# Tuning a nanobody against PqqD

The starting design is a 126-residue nanobody (VHH) that rests its CDR loops against the pyrroloquinoline quinone biosynthesis peptide chaperone PqqD from Paracoccus. Every structure and binding effect described here, however plausible, is a prediction and has not been measured.

Target sequence: MTVQNRVAPAEPGDPGFVAPDPDPPLTDDTVPYLPRGVRLAHDRVRDMRVLLAPERAIQLVAIGDAILSALDGRTLGRIVADLAAAYGAPRDQIDADVRAFLQGLIDRRMVFVRLP

Starting nanobody: EVQLVESGGGLVQAGDSLRLSCTASGRTLSLYYAAWFRQAPGKEREFVSVIEVLEGDTDYADSVRGRFSISADSAKNTVYLQMNSLKPEDTAVYYCAVRPAFYAGGRRRPGGYDHWGQGTQVTVSS

Here is the predicted structure of the unmutated complex.
């Protein structure tokens, strides 16, 4: 018999089934990261930075490269603060832009989110 | 909530110059592509020029290359289009548009831009 906590998994349709929790939402205290199979690389033919995934490559410009290079275990809040300082841009704007960028990649399963 | 205001359009004669301005409020343009598009009556909106504001990289439609020059003044949060040697074929409404500069691709396509000005009319008479 499963206890009342939610750690006892079951099959879909069984009594007590609890779907696996989704990744946490992207917030200041969470850590965005590149999942297995997704990496930054240099495209030698075009002399530019690219984000590589199993079925696609996305060509980056400087700010896209900077955001993805900052996915090194830092929290989103730390990443936003560091980028705002590096570019001399208002934190509100950097926060909105970084979140929109990362959320688009999260939706495509090219960026994941974890707790620290 | 970026708002874009174009100015500088008008009626000129072939061979004249005009300078269009696009001033942004609500957000700094330094991390954006800023582009000019134009639309003549009965035609599709077409790409004119784009600048990556932070790095200064520019691109131009073949029809304007060598005649038009795009530039930015980050301190004034303004992008300019210097239009020299104007031709009657340049007659159009000119639109300023911006998008965050994350990716190299798609900067020439109007569908990639979520923020647009109201447009400024340029009319070049022969």
């Amino acid at each position: 018999m499963t206890v009342q906590n939610r750690v006892a998994p079951a099959e879909p349709g069984d009594p007590g089934f609890v779907a696996p929790d989704p990744d946490p939402p992207l917030t200041d205290d969470t850590v965005p990261y590149l999942p297995r199979g997704v990496r930054l690389a240099h495209d030698r033919v075009r002399d530019m930075r690219v984000l590589l995934a199993p079925e696609r490559a996305i060509q980056l410009v400087a700010i896209g490269d900077a955001i993805l290079s900052a996915l090194d275990g830092r929290t989103l809040g730390r990443i936003v603060a560091d980028l705002a300082a590096a570019y001399g841009a208002p934190r509100d704007q950097i926060d909105a832009d970084v979140r929109a960028f990362l959320q688009g990649l999260i939706d495509r399963r090219m960026v994941f989110v974890r707790l620290p | 909530e970026v708002q874009l205001v174009e100015s500088g359009g008008g009626l000129v004669q072939a061979g004249d110059s005009l300078r269009l301005s696009c001033t942004a409020s609500g957000r700094t343009l330094s991390l954006y592509y800023a582009a000019w598009f134009r639309q003549a009556p009965g035609k599709e909106r077409e790409f004119v020029s784009v600048i990556e504001v932070l790095e200064g990289d520019t691109d131009y439609a073949d029809s304007v290359r060598g005649r038009f020059s795009i530039s930015a003044d980050s301190a004034k949060n303004t992008v300019y289009l210097q239009m020299n040697s104007l031709k009657p074929e340049d007659t159009a409404v000119y639109y300023c548009a911006v998008r965050p500069a994350f990716y190299a691709g798609g900067r020439r396509r109007p569908g990639g831009y979520d923020h647009w000005g109201q447009g400024t009319q340029v009319t070049v008479s022969s």

Numbering runs sequentially along each chain and follows no antibody scheme.

The nanobody's CDR3 lies along a strand and loop of the target, where the backbones of binder F102 and A104 hydrogen-bond to those of target V61 and Q59. The binder's F102 ring sits against target I63, I67, D97 and F101, and its neighbor Y103 against target I58, L60 and F101.

CDR1 meets a helical surface. Binder R27 forms a salt bridge with target D97, T28 makes a backbone hydrogen bond to target Q93, and L31 leans on target Y87 and I94. From CDR2, L54 also reaches target Y87.

Each round mutates the best design so far, called the incumbent, and is judged against it.

## Round 1

What happens with R27→W in CDR1 and R107→G in CDR3?

Computed binding goes up sharply. Binder position 27 gives up its salt bridge with target D97, and the tryptophan instead hydrogen-bonds to target D92 and lies against Q93 and A96. Binder L31 also picks up target I63. Position 107 has no lasting contact with the target as either arginine or glycine.

The broad indole ring may suit this surface, or removing the CDR3 arginine may help that loop settle. The round cannot separate these possibilities. Both mutations enter the incumbent.

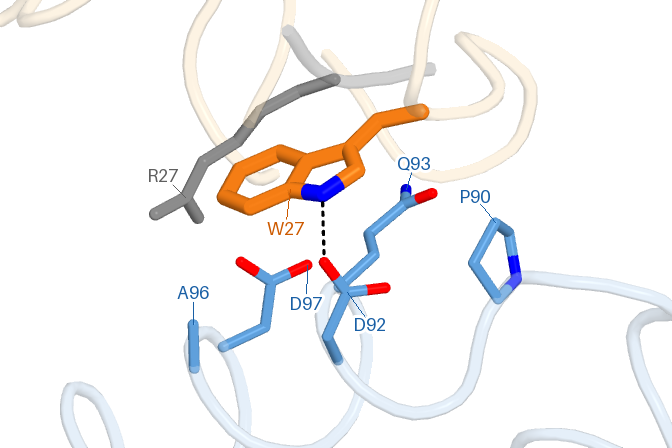
R27→W near target P90, D92, Q93, A96 and D97, with the old side chain in gray, the new one in orange and the target's residues in blue. In every panel, a dashed line is a polar contact in that particular model; the text goes by what most predictions agree on, which may be fewer bonds.

## Round 2

How does the design respond to L54→W in CDR2 together with F102→M in CDR3?

The pair is strongly disfavored by the calculation, and the variant has no reliable placement on the target. In the incumbent, binder L54 only grazes target A62, while F102 sits against target I63, D97 and F101. A flexible methionine may fill that space less well than a flat ring, and tryptophan adds considerable bulk at 54. Either could be responsible, and neither is kept.

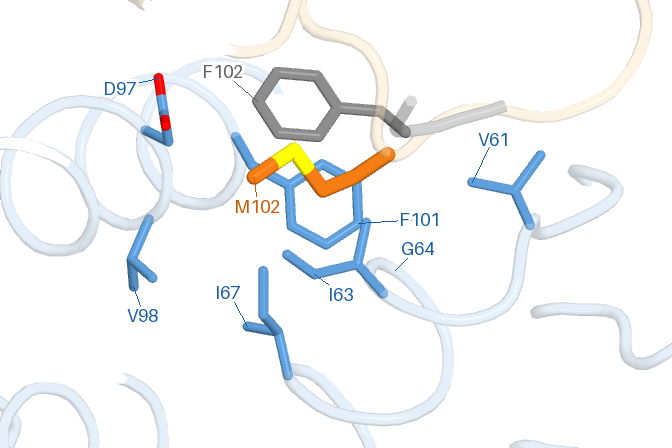
F102→M with target V61, I63, G64, I67, D97, V98 and F101.

## Round 3

What comes of G26→P and Y33→L, both in CDR1?

They are predicted to weaken binding greatly, leaving no trustworthy model of the complex. Binder G26 had brushed target P90, and Y33 had rested on target V61. Proline restricts a backbone that glycine leaves free, while leucine removes the aromatic face next to V61. The loss could stem from loop shape, packing or both. The incumbent stands.

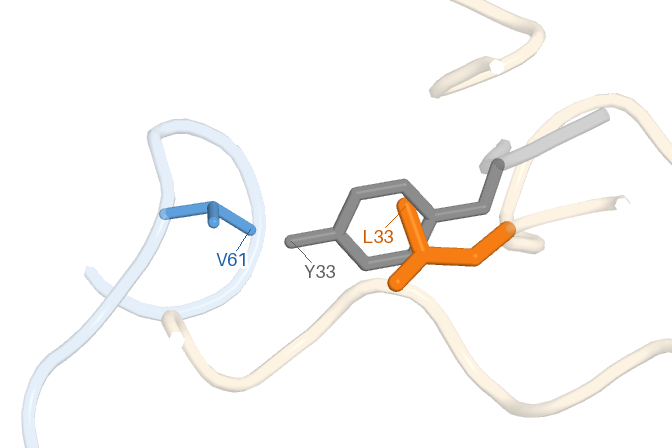
Y33→L beside target V61.

## Round 4

What do W27→R and T28→P do to CDR1?

Computed binding falls steeply, and the nanobody's position becomes uncertain. The incumbent's W27 contacts target D92, Q93 and A96, and its T28 makes the backbone hydrogen bond to Q93. Proline has no amide hydrogen to donate and can reshape a loop. Since arginine at 27 is compatible with the starting pose, proline is the likelier cause, though it is not tested alone. Both mutations are dropped.

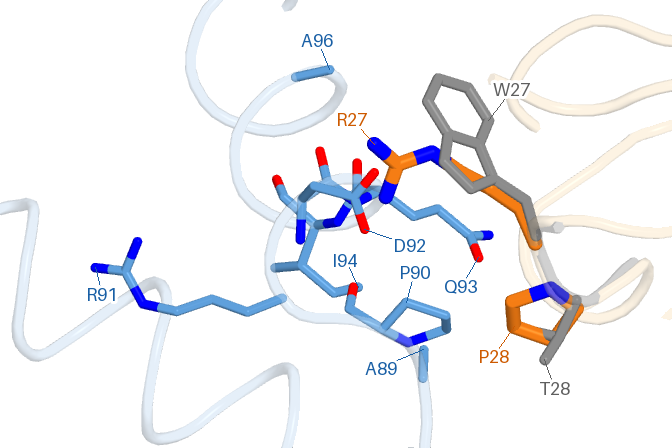
W27→R and T28→P near target P90, D92, Q93 and A96, with the variant laid onto the earlier design's pose.

## Round 5

How do the CDR1 mutations W27→K and L31→I fare?

The calculation disfavors them. Lysine at binder position 27 keeps contact with target Q93 but loses A96 and the hydrogen bond to D92. Despite its charge, it shows no salt bridge with target D97. Isoleucine at 31 still meets target Y87 but no longer I63, perhaps because it branches closer to the backbone than leucine. Both positions lose contacts, so the cost cannot be assigned to one. The incumbent is unchanged.

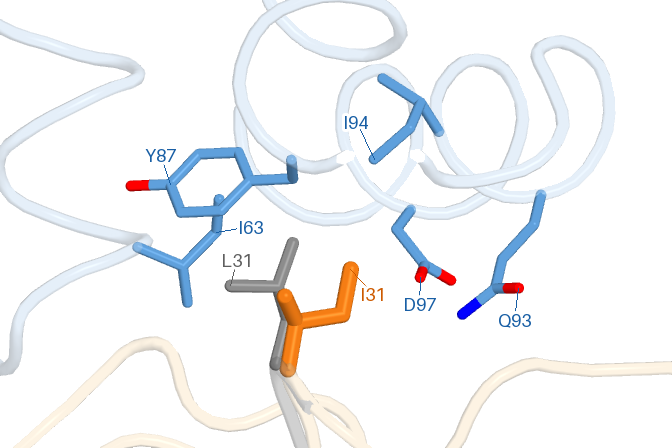
L31→I with target I63, Y87, Q93, I94 and D97.

## Round 6

What is the effect of R99→K alone, in CDR3?

This mutation is predicted to strengthen binding. Neither side chain at binder position 99 touches the target consistently, so the contacts do not explain the gain. Lysine keeps the positive charge with a smaller end group, which might help CDR3 adopt its bound shape. K99 joins the incumbent.

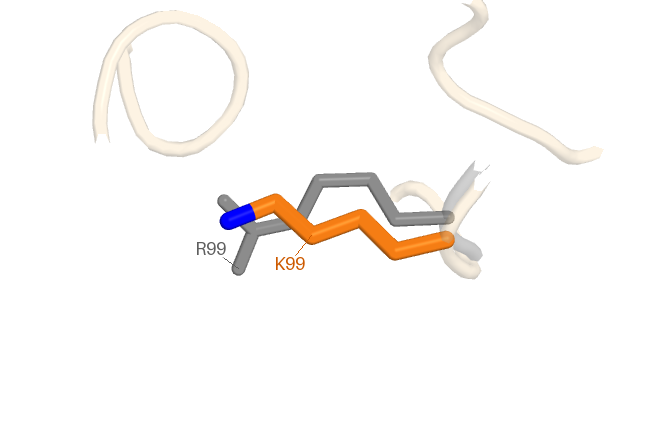
R99→K, with no target residue close enough to be drawn.

## Round 7

What follows from G26→E and L31→N in CDR1?

Computed binding goes down by a wide margin, and the pose shifts. Binder position 26 loses its faint contact with target P90. N31 still touches target I63 but leaves Y87. Binder S30 gains hydrogen bonds to target D97 and L54 reaches I63, but W27, T28 and Y32 all lose their hold on target Q93.

A polar amide is plausibly a poor substitute for leucine between greasy side chains, and glutamate brings negative charge toward an acidic helix. Whichever matters more, the new contacts do not appear to compensate. Neither mutation is kept.

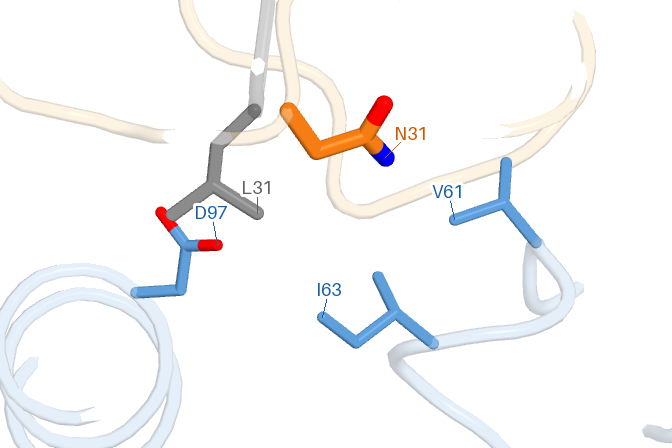
L31→N near target V61, I63 and D97, with the old binder laid onto the new pose.

## Round 8

How does the calculation treat L31→M in CDR1 with A104→I in CDR3?

It disfavors them heavily, even though both side chains gain contacts. Binder M31 adds target I94 to I63 and Y87. Binder I104 keeps its backbone hydrogen bond and packing with target Q59, and extends to L60 and V61.

However, binder A101 loses its backbone hydrogen bonds to target I63 and G64. The new side chains may nudge CDR3 out of alignment, which would suggest that added hydrophobic contact is a poor trade for backbone pairing here. The incumbent stays.

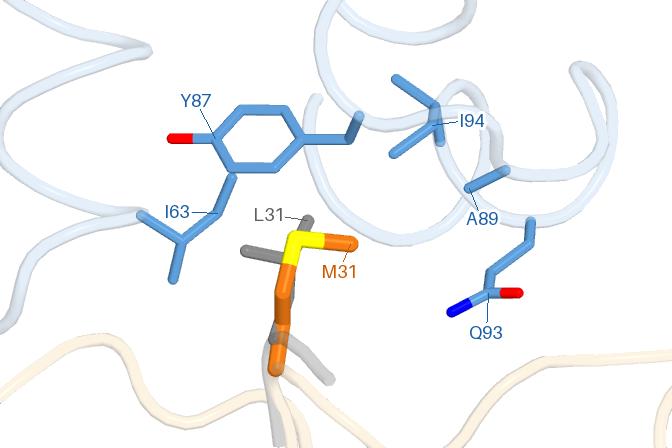
L31→M with target I63, Y87, A89, Q93 and I94.

## Round 9

What does F102→L do on its own in CDR3?

Leucine is predicted to weaken binding. It preserves the backbone hydrogen bond to target V61 and the contacts with target I63 and F101, and it touches G64 while losing D97. Because this mutation comes alone, the cost belongs to binder position 102. The likely reason is that a larger, flat ring fills the space between the target's helices better than an aliphatic side chain. The binder retains F102.

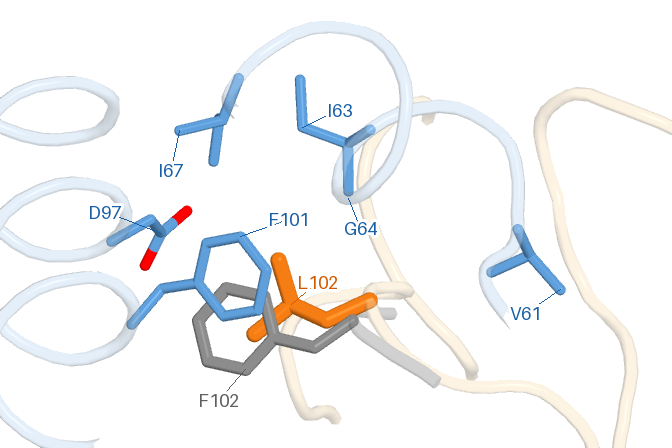
F102→L among target V61, I63, G64, I67, D97 and F101.

## Round 10

Where do G26→V in CDR1 and P100→L in CDR3 lead?

Computed binding drops a long way, and no dependable pose emerges. In the incumbent, binder G26 lightly touches target P90, and P100 sits against target D97. Valine limits the backbone angles available at 26, while leucine relaxes the constraint at 100, just before the residues that pair with the target's backbone. Either could distort a loop. Both are discarded.

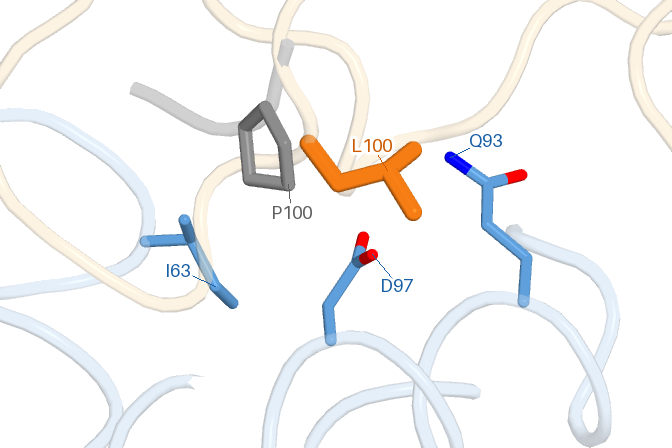
P100→L near target I63, Q93 and D97, with the variant laid onto the earlier design's pose.

## Round 11

What results from L54→K in CDR2 and F102→I in CDR3?

The calculation strongly disfavors this variant and cannot place it with confidence. Binder L54 had lain against target A62, a small nonpolar residue that offers lysine no charged partner. Isoleucine removes the F102 ring from target I63, D97 and F101. That fits the cost of leucine in round 9, although lysine may contribute to this larger loss. The incumbent carries on.

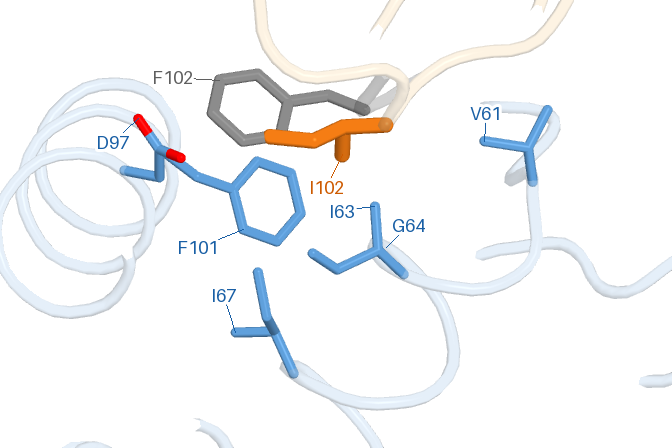
F102→I with target V61, I63, G64, I67, D97 and F101.

## Round 12

What happens when L31→Y in CDR1 accompanies P100→L and Y103→G in CDR3?

Binding is predicted to be much weaker, with no convincing arrangement of the complex. Glycine removes the binder's Y103 side chain, which had covered target I58, L60 and F101 and hydrogen-bonded to target R108. Tyrosine may crowd the place L31 held against target I63 and Y87, and the proline beside target D97 is gone as well. All are plausible causes, and none of the mutations is retained.

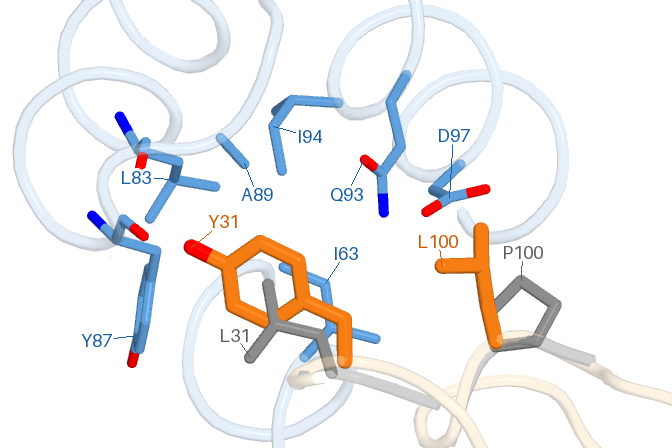
L31→Y and P100→L near target I63, Y87, I94 and D97, with the variant laid onto the earlier design's pose.

## Round 13

How do L31→R and Y33→F in CDR1 combine with F102→V in CDR3?

Computed binding declines severely, and the binding mode is left unresolved. Arginine brings a charge to where binder L31 met target I63 and Y87. Valine is much smaller than the ring that spanned target I63, D97 and F101. Y33→F merely removes a hydroxyl from a residue that skimmed target V61, so it seems the least likely cause. The incumbent remains.

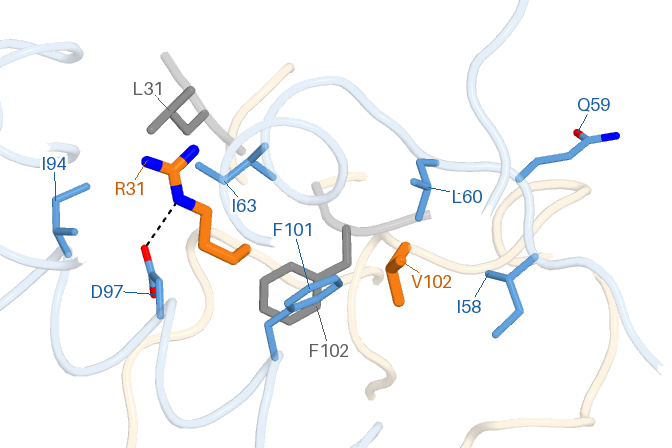
F102→V and L31→R with target I58, Q59, L60, I63, I94, D97 and F101.

## Round 14

What is the outcome of W27→R, Y32→N and Y33→F, all in CDR1?

The calculation favors this combination. In the incumbent's model, binder W27 now contacts only target Q93. Arginine keeps that contact and restores the salt bridge with target D97. Binder Y32 had lain against Q93 and D97 and hydrogen-bonded to D97, whereas N32 only brushes Q93. F33 settles more firmly on target V61 than the tyrosine did, and binder Y103 loses its hydrogen bond to target R108.

The smaller residue at 32 may leave arginine better access to D97, and phenylalanine suits a nonpolar partner such as valine, but no mutation can be credited alone. All three enter the incumbent. The return of R27 also cautions against attributing the gain in round 1 to tryptophan.

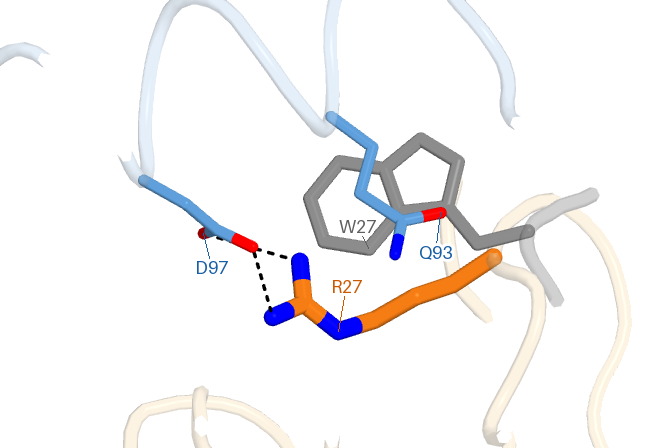
W27→R beside target Q93 and D97, with the old binder laid onto the new pose.

## Round 15

What do R27→G in CDR1 and A104→I in CDR3 bring?

They are predicted to weaken binding substantially, and the model gives no reliable pose. Glycine removes the side chain that lay along target Q93 and paired with D97. Isoleucine adds bulk where binder A104 sat against target Q59 and hydrogen-bonded to its backbone. A104→I also features in the large loss of round 8, but is never tested alone. The incumbent holds.

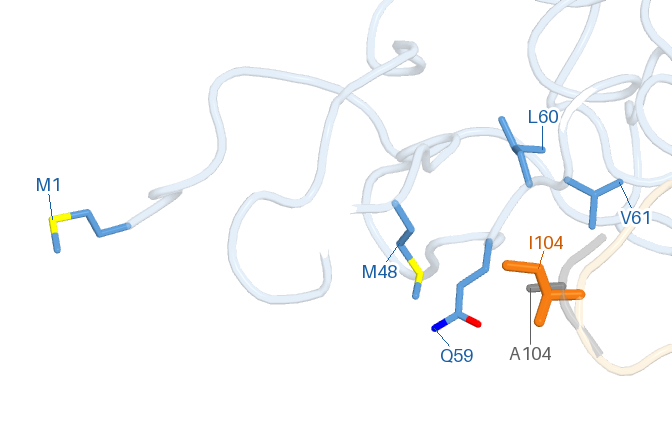
A104→I near target M1, M48, Q59, L60 and V61.

## The best design

The incumbent from round 14 is the best overall, with much stronger predicted binding than the start and a confidently modelled interface. It carries Y32→N, Y33→F, R99→K and R107→G, while position 27 is back to arginine.

Final nanobody: EVQLVESGGGLVQAGDSLRLSCTASGRTLSLNFAAWFRQAPGKEREFVSVIEVLEGDTDYADSVRGRFSISADSAKNTVYLQMNSLKPEDTAVYYCAVKPAFYAGGGRRPGGYDHWGQGTQVTVSS

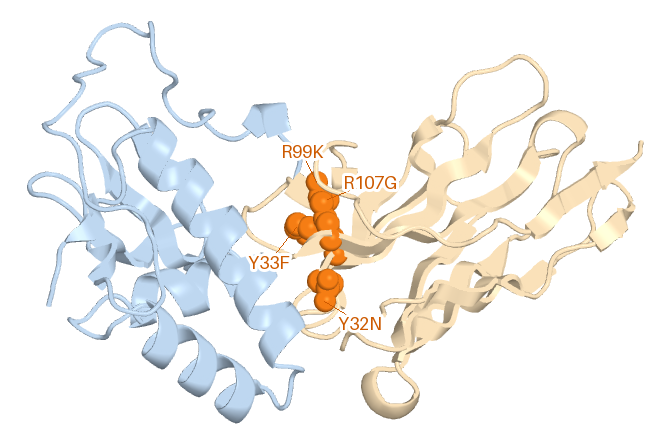
The whole final complex, with the target in pale blue, the binder in pale orange and the side chains that differ from the start as orange spheres.

## What this target wants from a binder

The predictions favor a CDR3 that pairs with the target's backbone: binder A101 with target I63 and G64, F102 with V61, and A104 with Q59. They favor an aromatic ring at binder 102, against target I63, D97 and F101, and the best design keeps Y103 over target I58, L60 and F101. Proline at 100 and a small residue at 104 appear to support this arrangement.

In CDR1, the favored design has R27 paired with target D97, T28 bonded through the backbone to Q93, and L31 against I63 and Y87. A small N32 accompanies F33, which joins the CDR2 residue E52 on target V61, while L54 covers target A62. Away from direct contact, the calculation prefers lysine to arginine at binder 99, and G107 arrives with the largest computed gain.

The clearest thing to avoid is an aliphatic replacement for binder F102. The predictions also disfavor variants with proline at 28, isoleucine at 104, or replacements for G26, L31, L54, P100 or Y103, though each of these is seen only alongside other mutations. Overall, they favor preserving the backbone pairing and its neighboring aromatic rings over adding bulk.